Designing a nanobody against an orphan protein from Paraglaciecola

The target is an orphan protein from Paraglaciecola: MKLIVGIIAGLVVFNSAANQSTNSAGSLNSTELVKIKKHYEQCVFEKGKLILKKSNLRDAMDFAPLACKKDLLQAKKYFLDRSMKIEVIEQLVDSIEEGIKIDLANELIKTF

The starting nanobody, numbered sequentially along its chain, is: EVQLVESGGGLVQAGGSLRLSCVASGISISKNFLAWYRQPPGNERDWVATIKGENTNYADSVKGRFTVSRDNAKNTLYLQMNSLEPEDTATYYCWDAYHVIWGQGTLVTVSS

Folding the sequences together gives this model.
Amino acid sequence: MKLIVGIIAGLVVFNSAANQSTNSAGSLNSTELVKIKKHYEQCVFEKGKLILKKSNLRDAMDFAPLACKKDLLQAKKYFLDRSMKIEVIEQLVDSIEEGIKIDLANELIKTF
Amino acid sequence: EVQLVESGGGLVQAGGSLRLSCVASGISISKNFLAWYRQPPGNERDWVATIKGENTNYADSVKGRFTVSRDNAKNTLYLQMNSLEPEDTATYYCWDAYHVIWGQGTLVTVSS
Repeated sequence: MKLIVGIIAGLVVFNSAANQSTNSAGSLNSTELVKIKKHYEQCVFEKGKLILKKSNLRDAMDFAPLACKKDLLQAKKYFLDRSMKIEVIEQLVDSIEEGIKIDLANELIKTF
Repeated sequence: EVQLVESGGGLVQAGGSLRLSCVASGISISKNFLAWYRQPPGNERDWVATIKGENTNYADSVKGRFTVSRDNAKNTLYLQMNSLEPEDTATYYCWDAYHVIWGQGTLVTVSS
């Protein structure tokens, strides 16, 4: 990544610290991605457990991801700013959802 | 304990070819969304190619010259780079979308 040009006016240490906290458009920030993915995962697990308690496993698997779709769209928005083709972003977002659905199934089975 | 380790980088003349490898451990590459990224000196990390199952996608700048593939028996992702140009000089990274992890990178230098 091309860093923000540091100002030599006596705050060089400040500029070095600031460069570690942000990424520009077109690059991935692993910490931010983990946070976005974890937020979606937590929503899906919470809704899945609730639906399982009130209904059944099939309904939990079908509707928990739908109930959390807004959080998945945050991940899509994140990638739209990062120089990827839309079809690649769709495949990436689908892959995240697939993985979390698998983890949801494994999590809900533990409650039997 | 998911790890990605890139190798195969080096110095090559313009018009030449190079094959990069990314050995994965702790995951199976046959189903995961995997990507190659590259970071030119002094620039941001740019997307190069993706693979998920049989689906591959390429950045326009490398389409027709680069080919992503995998060997499931060796749990290894490949990037075949042909017709290399000086603009392809970069550190190349392997990335796993679901775990949000990178390899250490391998440097490719294309001399004119």

All structures and outcomes here are computed, not measured, and real binding may differ.

What verdict would you give Y98→G, in the binder's CDR3 loop, for binding the target?

Prediction: Very unfavourable; expected binding falls sharply. Binder Y98 lies against target K37, G99, I100 and D103, hydrogen bonding to D103 and the G99 backbone. Glycine removes both ring and hydroxyl, and the candidate cannot be placed reliably on the target. The starting design remains the template, the best design so far.

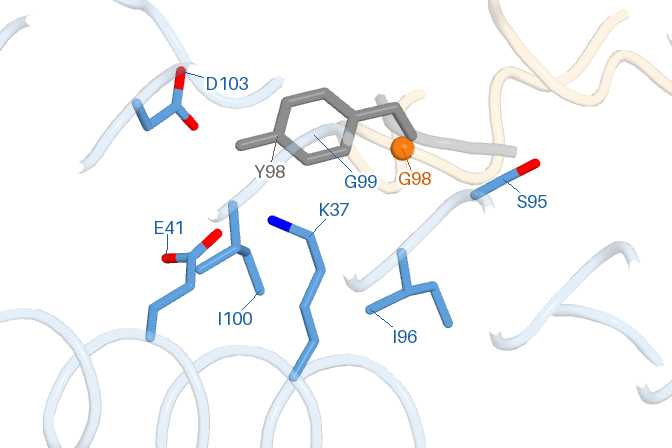
Y98→G, with the old side chain gray, the new residue orange and target residues, including K37, G99, I100 and D103, blue. Throughout, dashed lines are the polar contacts of just the one model drawn; the text follows the consensus of the predictions, so the two can differ.

Does the F33→L variant, altered in CDR1, lose affinity for the target?

Prediction: Yes, much of the computed affinity is lost. Binder F33 rests on target Q91, L92 and S95, and with leucine no dependable complex emerges. Leucine is also hydrophobic, so the ring's size and flat shape probably matter.

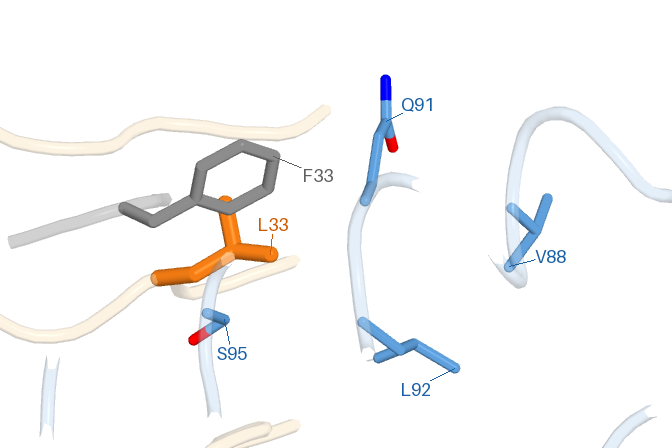
F33→L beside target V88, Q91, L92 and S95.

Does A97→V, in CDR3, weaken or strengthen this binder's grip?

Prediction: It greatly weakens the modelled grip. The methyl group of binder A97 meets target L92. Valine leaves the binding arrangement uncertain, perhaps because its branched side chain needs more room than this spot offers.

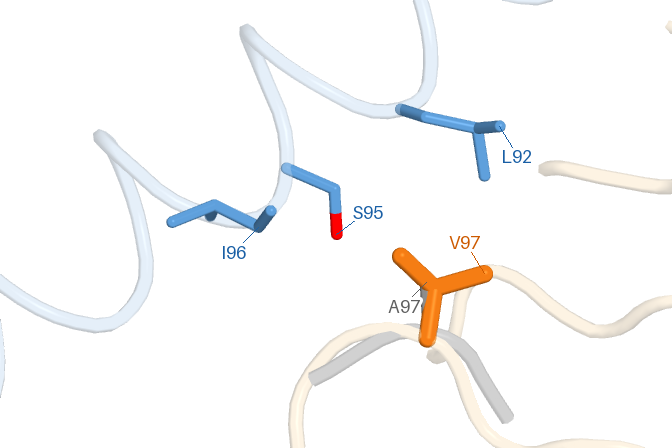
A97→V near target L92, S95 and I96.

Does the CDR3 swap V100→P damage binding?

Prediction: It does; expected binding suffers badly. Binder V100 sits against S30, L33 and V34 on a target helix, whereas the proline candidate has no trustworthy placement. Proline restricts the backbone and removes its amide hydrogen, which may distort the loop.

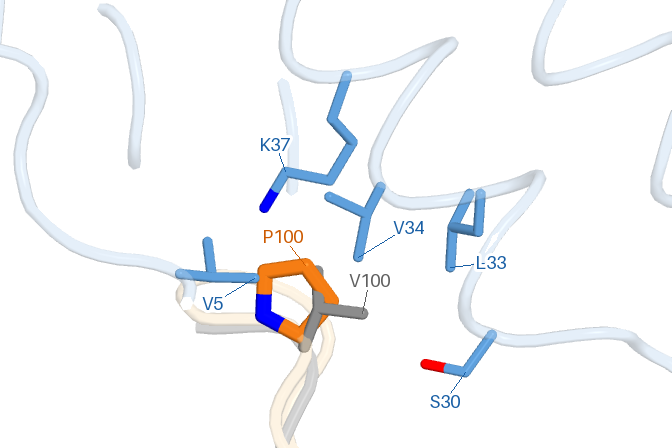
V100→P with target S30, L33, V34 and K37.

Should Y58→F, in CDR2, be considered a downgrade from the template?

Prediction: No, essentially a lateral move. Binder Y58 hydrogen bonds to target K85 through its backbone, and phenylalanine keeps that bond although the binder shifts. The hydroxyl appears dispensable, but the swap is not carried forward.

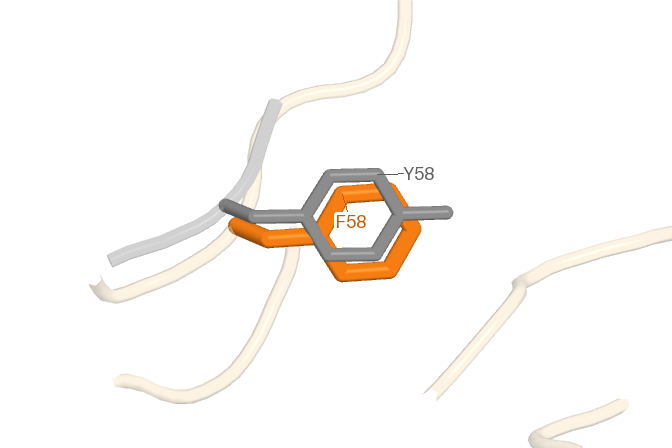
Y58→F, with no target residue close enough to draw.

How would you judge A97→I, in CDR3, for binding the target?

Prediction: Very unfavourable; computed binding drops steeply. Alanine's contact with target L92 gives way to a complex too uncertain to interpret. Like valine, isoleucine branches next to the backbone and may crowd the site.

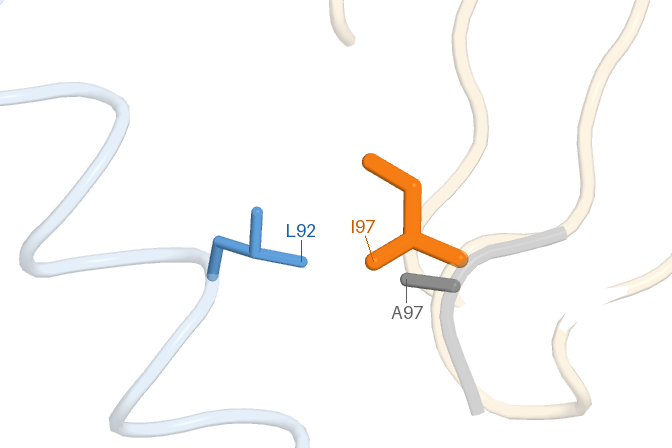
A97→I laid onto the template's pose, beside target L92.

Does the CDR1 variant F33→R lose affinity?

Prediction: Yes, modelled affinity is lost, though less severely than with leucine. A flexible, positively charged chain replaces the ring that meets target Q91, L92 and S95, and no convincing fit results. Charge probably suits L92 poorly; the contacts do not explain the milder loss.

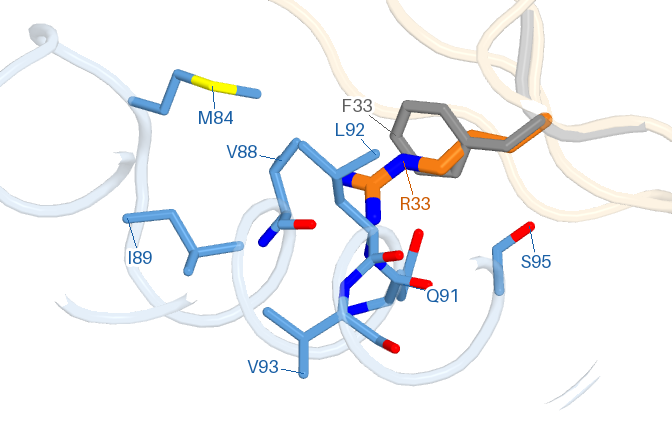
F33→R laid onto the template's pose, near target V88, Q91, L92 and S95.

Would F33→D, at the same binder position, weaken or strengthen the grip?

Prediction: It weakens the expected grip considerably. Aspartate is short and negatively charged, so it probably cannot cover target L92 and its neighbours as phenylalanine does. Where this candidate would sit is unclear.

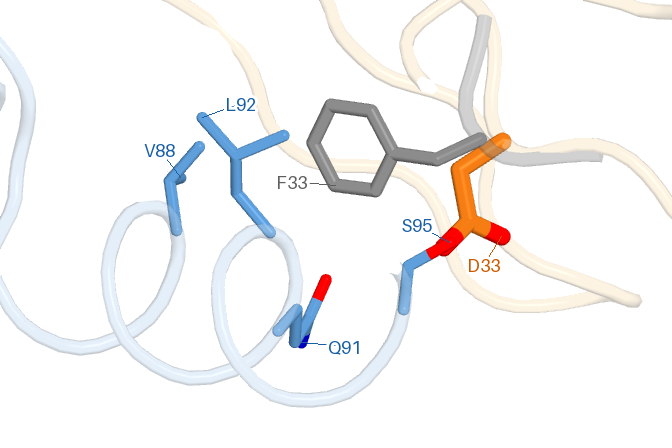
F33→D laid onto the template's pose, with target V88, Q91, L92 and S95.

Does E54→G, in CDR2, damage binding to the target?

Prediction: It doesn't; computed binding is stable. Neither glutamate nor glycine makes a lasting contact with the target here, which probably explains why removing the charge matters so little. The template keeps E54.

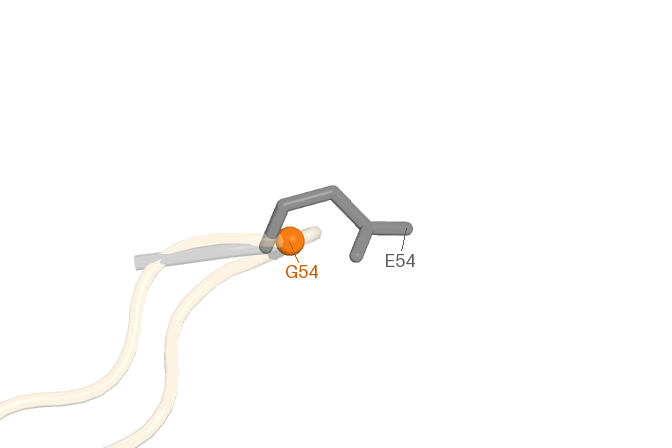
E54→G, with no target residue within drawing range.

Is the CDR2 variant K52→Y a downgrade from the template?

Prediction: No, an upgrade in expected binding. Binder K52 touches target S95 and forms a salt bridge with E98. Tyrosine gives up that bridge but lies along target Q91, D94 and S95, hydrogen bonding to D94 and the S95 backbone. A broad ring with a polar tip seems to suit this polar stretch of helix, even though binder Y37 loses contact with target L28. This candidate becomes the template.

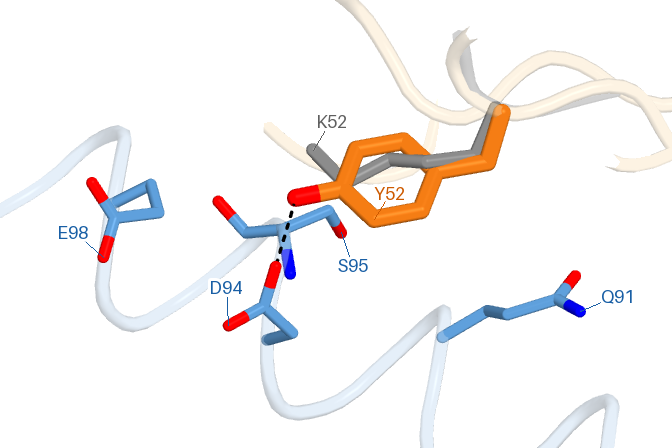
K52→Y, with the old binder laid onto the new pose, beside target Q91, D94, S95 and E98.

What is your verdict on Y98→K, in CDR3 of the new template?

Prediction: Unfavourable; modelled binding goes down. Lysine keeps the backbone hydrogen bond that Y98 now makes to target K37, but loses the ring's packing and the bonds to target G99 and D103. The binder shifts, and its A97 gains a backbone bond to K37. Although lysine could in principle pair with D103, no such salt bridge appears.

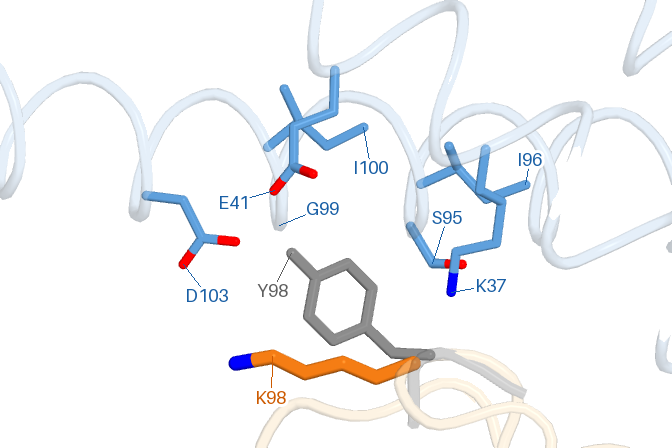
Y98→K among target K37, E41, G99, I100 and D103.

With Y52 in the binder, does F33→L lose affinity?

Prediction: Yes, the computed loss is again large. In this template, binder F33 contacts target V88, Q91 and L92, while leucine yields no reliable arrangement. The contacts gained by Y52 apparently cannot stand in for this ring.

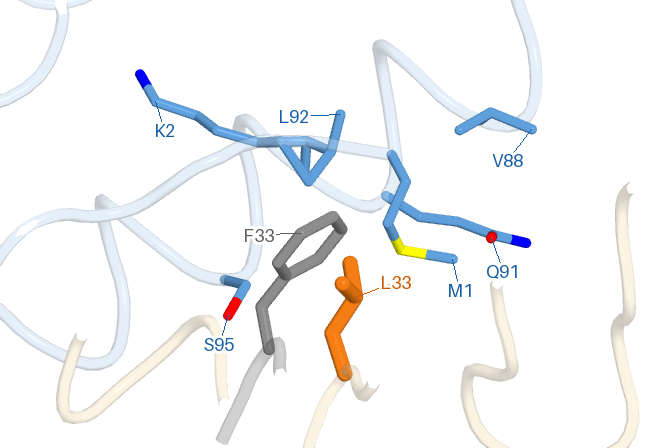
F33→L next to target V88, Q91, L92 and S95.

Does the CDR3 swap A97→M loosen or tighten the grip?

Prediction: It loosens the expected grip greatly. Binder A97 only grazes target L92 and S95 in this template, yet the longer methionine leaves the complex unresolved. Methionine is unbranched, so size is the likelier problem shared by all three replacements.

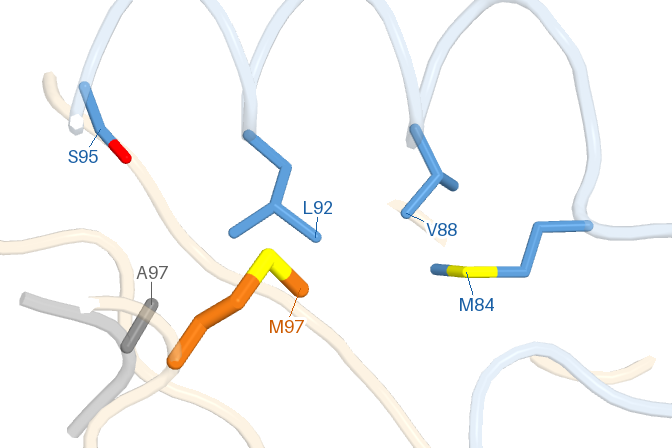
A97→M laid onto the template's pose, near target M84, V88, L92 and S95.

Would Y52→D, in CDR2, damage binding?

Prediction: It would; modelled binding suffers heavily. The ring and hydroxyl that engage target Q91, D94 and S95 are gone, and no credible placement remains. Aspartate also brings negative charge toward target D94 and E98, which may repel it.

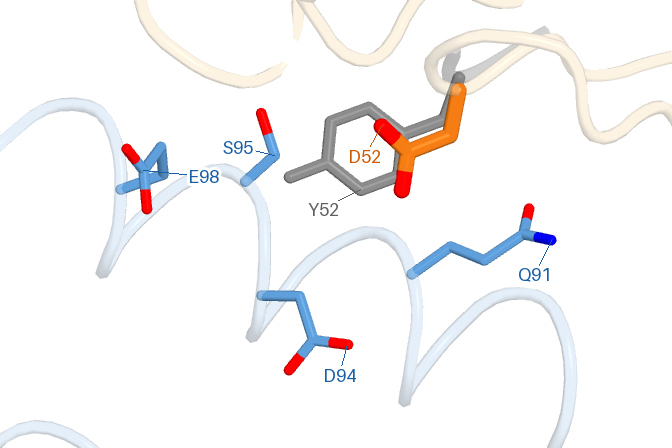
Y52→D beside target Q91, D94, S95 and E98.

Should A97→I count as a downgrade from the template carrying Y52?

Prediction: Yes, a large downgrade in computed binding. Alanine's light touch on target L92 and S95 is replaced by an uncertain fit. Isoleucine fares alike in both templates, suggesting that sparse contact need not mean spare room.

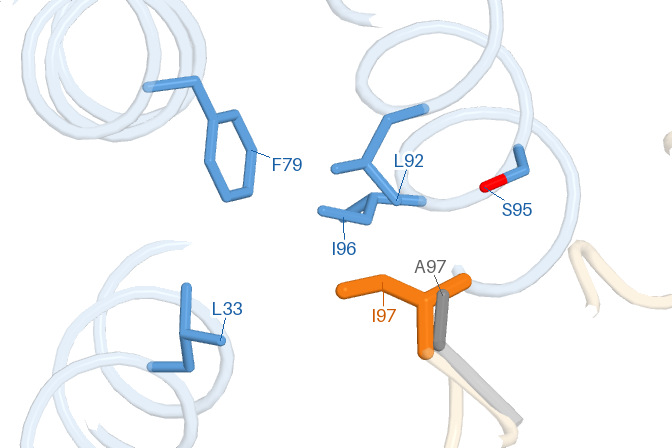
A97→I laid onto the template's pose, with target L33, F79, L92, S95 and I96.

What verdict does F33→I, in CDR1, deserve?

Prediction: Very unfavourable; expected binding falls far. Isoleucine offers no dependable substitute for the ring's contacts with target V88, Q91 and L92. Together with leucine, it suggests that hydrophobicity alone is insufficient here.

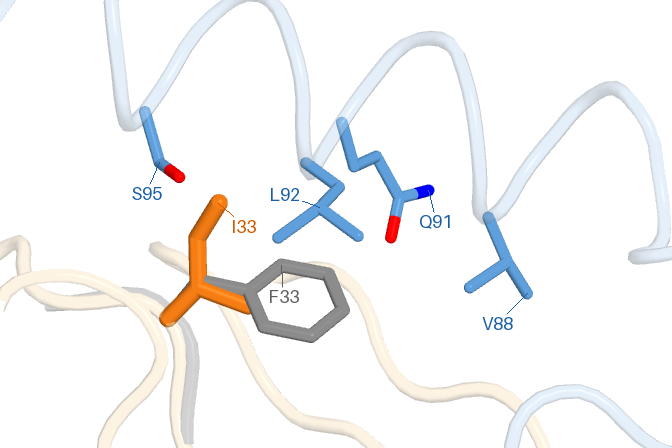
F33→I laid onto the template's pose, beside target V88, Q91, L92 and S95.

Does the CDR2 variant Y58→G lose affinity for the target?

Prediction: No, modelled affinity is preserved. The backbone bond to target K85 survives without any side chain, and binder Y37 regains contact with target L28. As with phenylalanine, the backbone seems to do the work. The template keeps Y58.

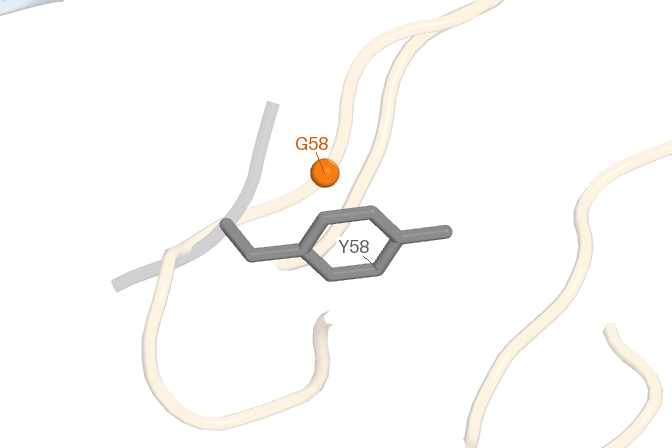
Y58→G, with no target residue near enough to show.

Will Y98→F, in CDR3, weaken or strengthen the grip?

Prediction: It weakens the computed grip sharply. Phenylalanine keeps the ring and lacks only the hydroxyl, yet the binder can no longer be positioned with confidence. This points to tyrosine's hydrogen bonds with target D103 and the G99 backbone as central to its role.

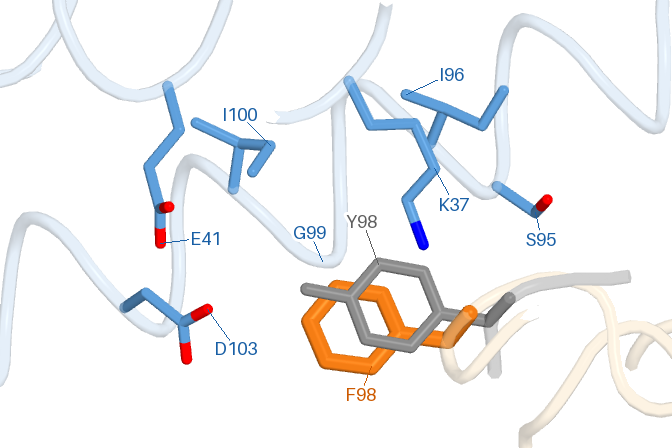
Y98→F near target K37, G99, I100 and D103.

Does V100→I, in the binder's CDR3, damage binding?

Prediction: It doesn't; expected binding improves. Isoleucine keeps valine's contacts with target S30, L33 and V34 and also reaches K37, while binder W95 loses touch with target L33. The extra carbon probably covers more of the helix while preserving valine's branched shape. This swap is carried forward.

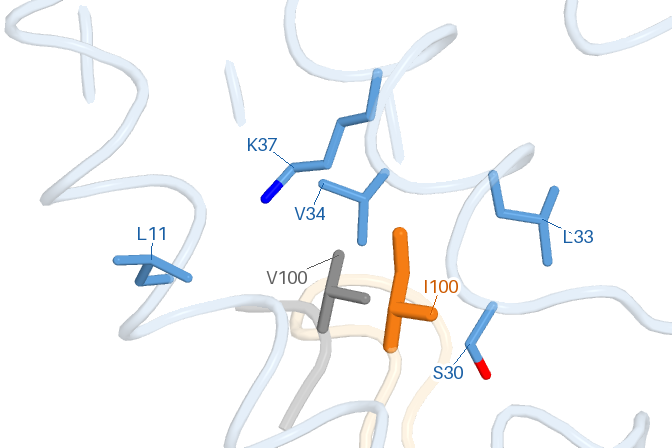
V100→I beside target S30, L33, V34 and K37.

The best design overall is K52→Y + V100→I: EVQLVESGGGLVQAGGSLRLSCVASGISISKNFLAWYRQPPGNERDWVATIYGENTNYADSVKGRFTVSRDNAKNTLYLQMNSLEPEDTATYYCWDAYHIIWGQGTLVTVSS

It is predicted to bind far better than the starting design, with moderate confidence in the modelled interface.

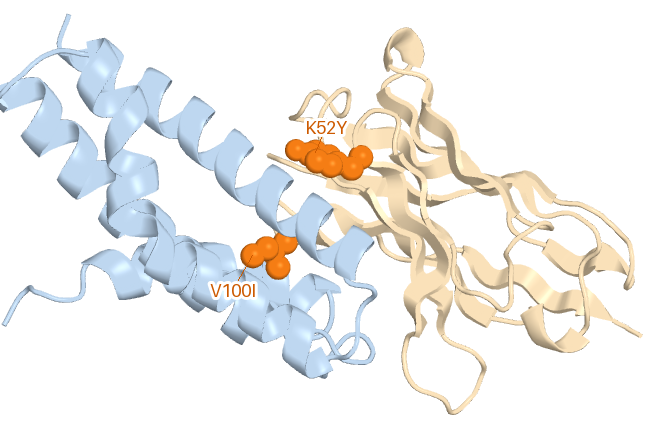
The whole final complex, with the target pale blue, the binder pale orange and the side chains from K52→Y + V100→I as orange spheres.

The predictions favour a binder that lays aromatic side chains against the target's helices. Binder position 33 prefers phenylalanine, over target V88, Q91 and L92. Position 52 prefers tyrosine, bonding to target D94 and S95, and so does position 98, where the hydroxyl appears crucial for engaging target G99 and D103. Nearby in CDR3, position 97 does best as a small alanine, and position 100 as isoleucine, spanning target S30 to K37.

Around these, the modelled binder sets Y37, W95 and W102 against target L28, W47 and N57 against target V88, and D60 in a salt bridge with target K85, though no swap tests their importance. The side chains at binder positions 54 and 58 seem to matter little. The predictions argue against aliphatic or charged replacements for binder F33, aspartate at 52, added bulk at 97, loss of the tyrosine or just its hydroxyl at 98, and proline at 100.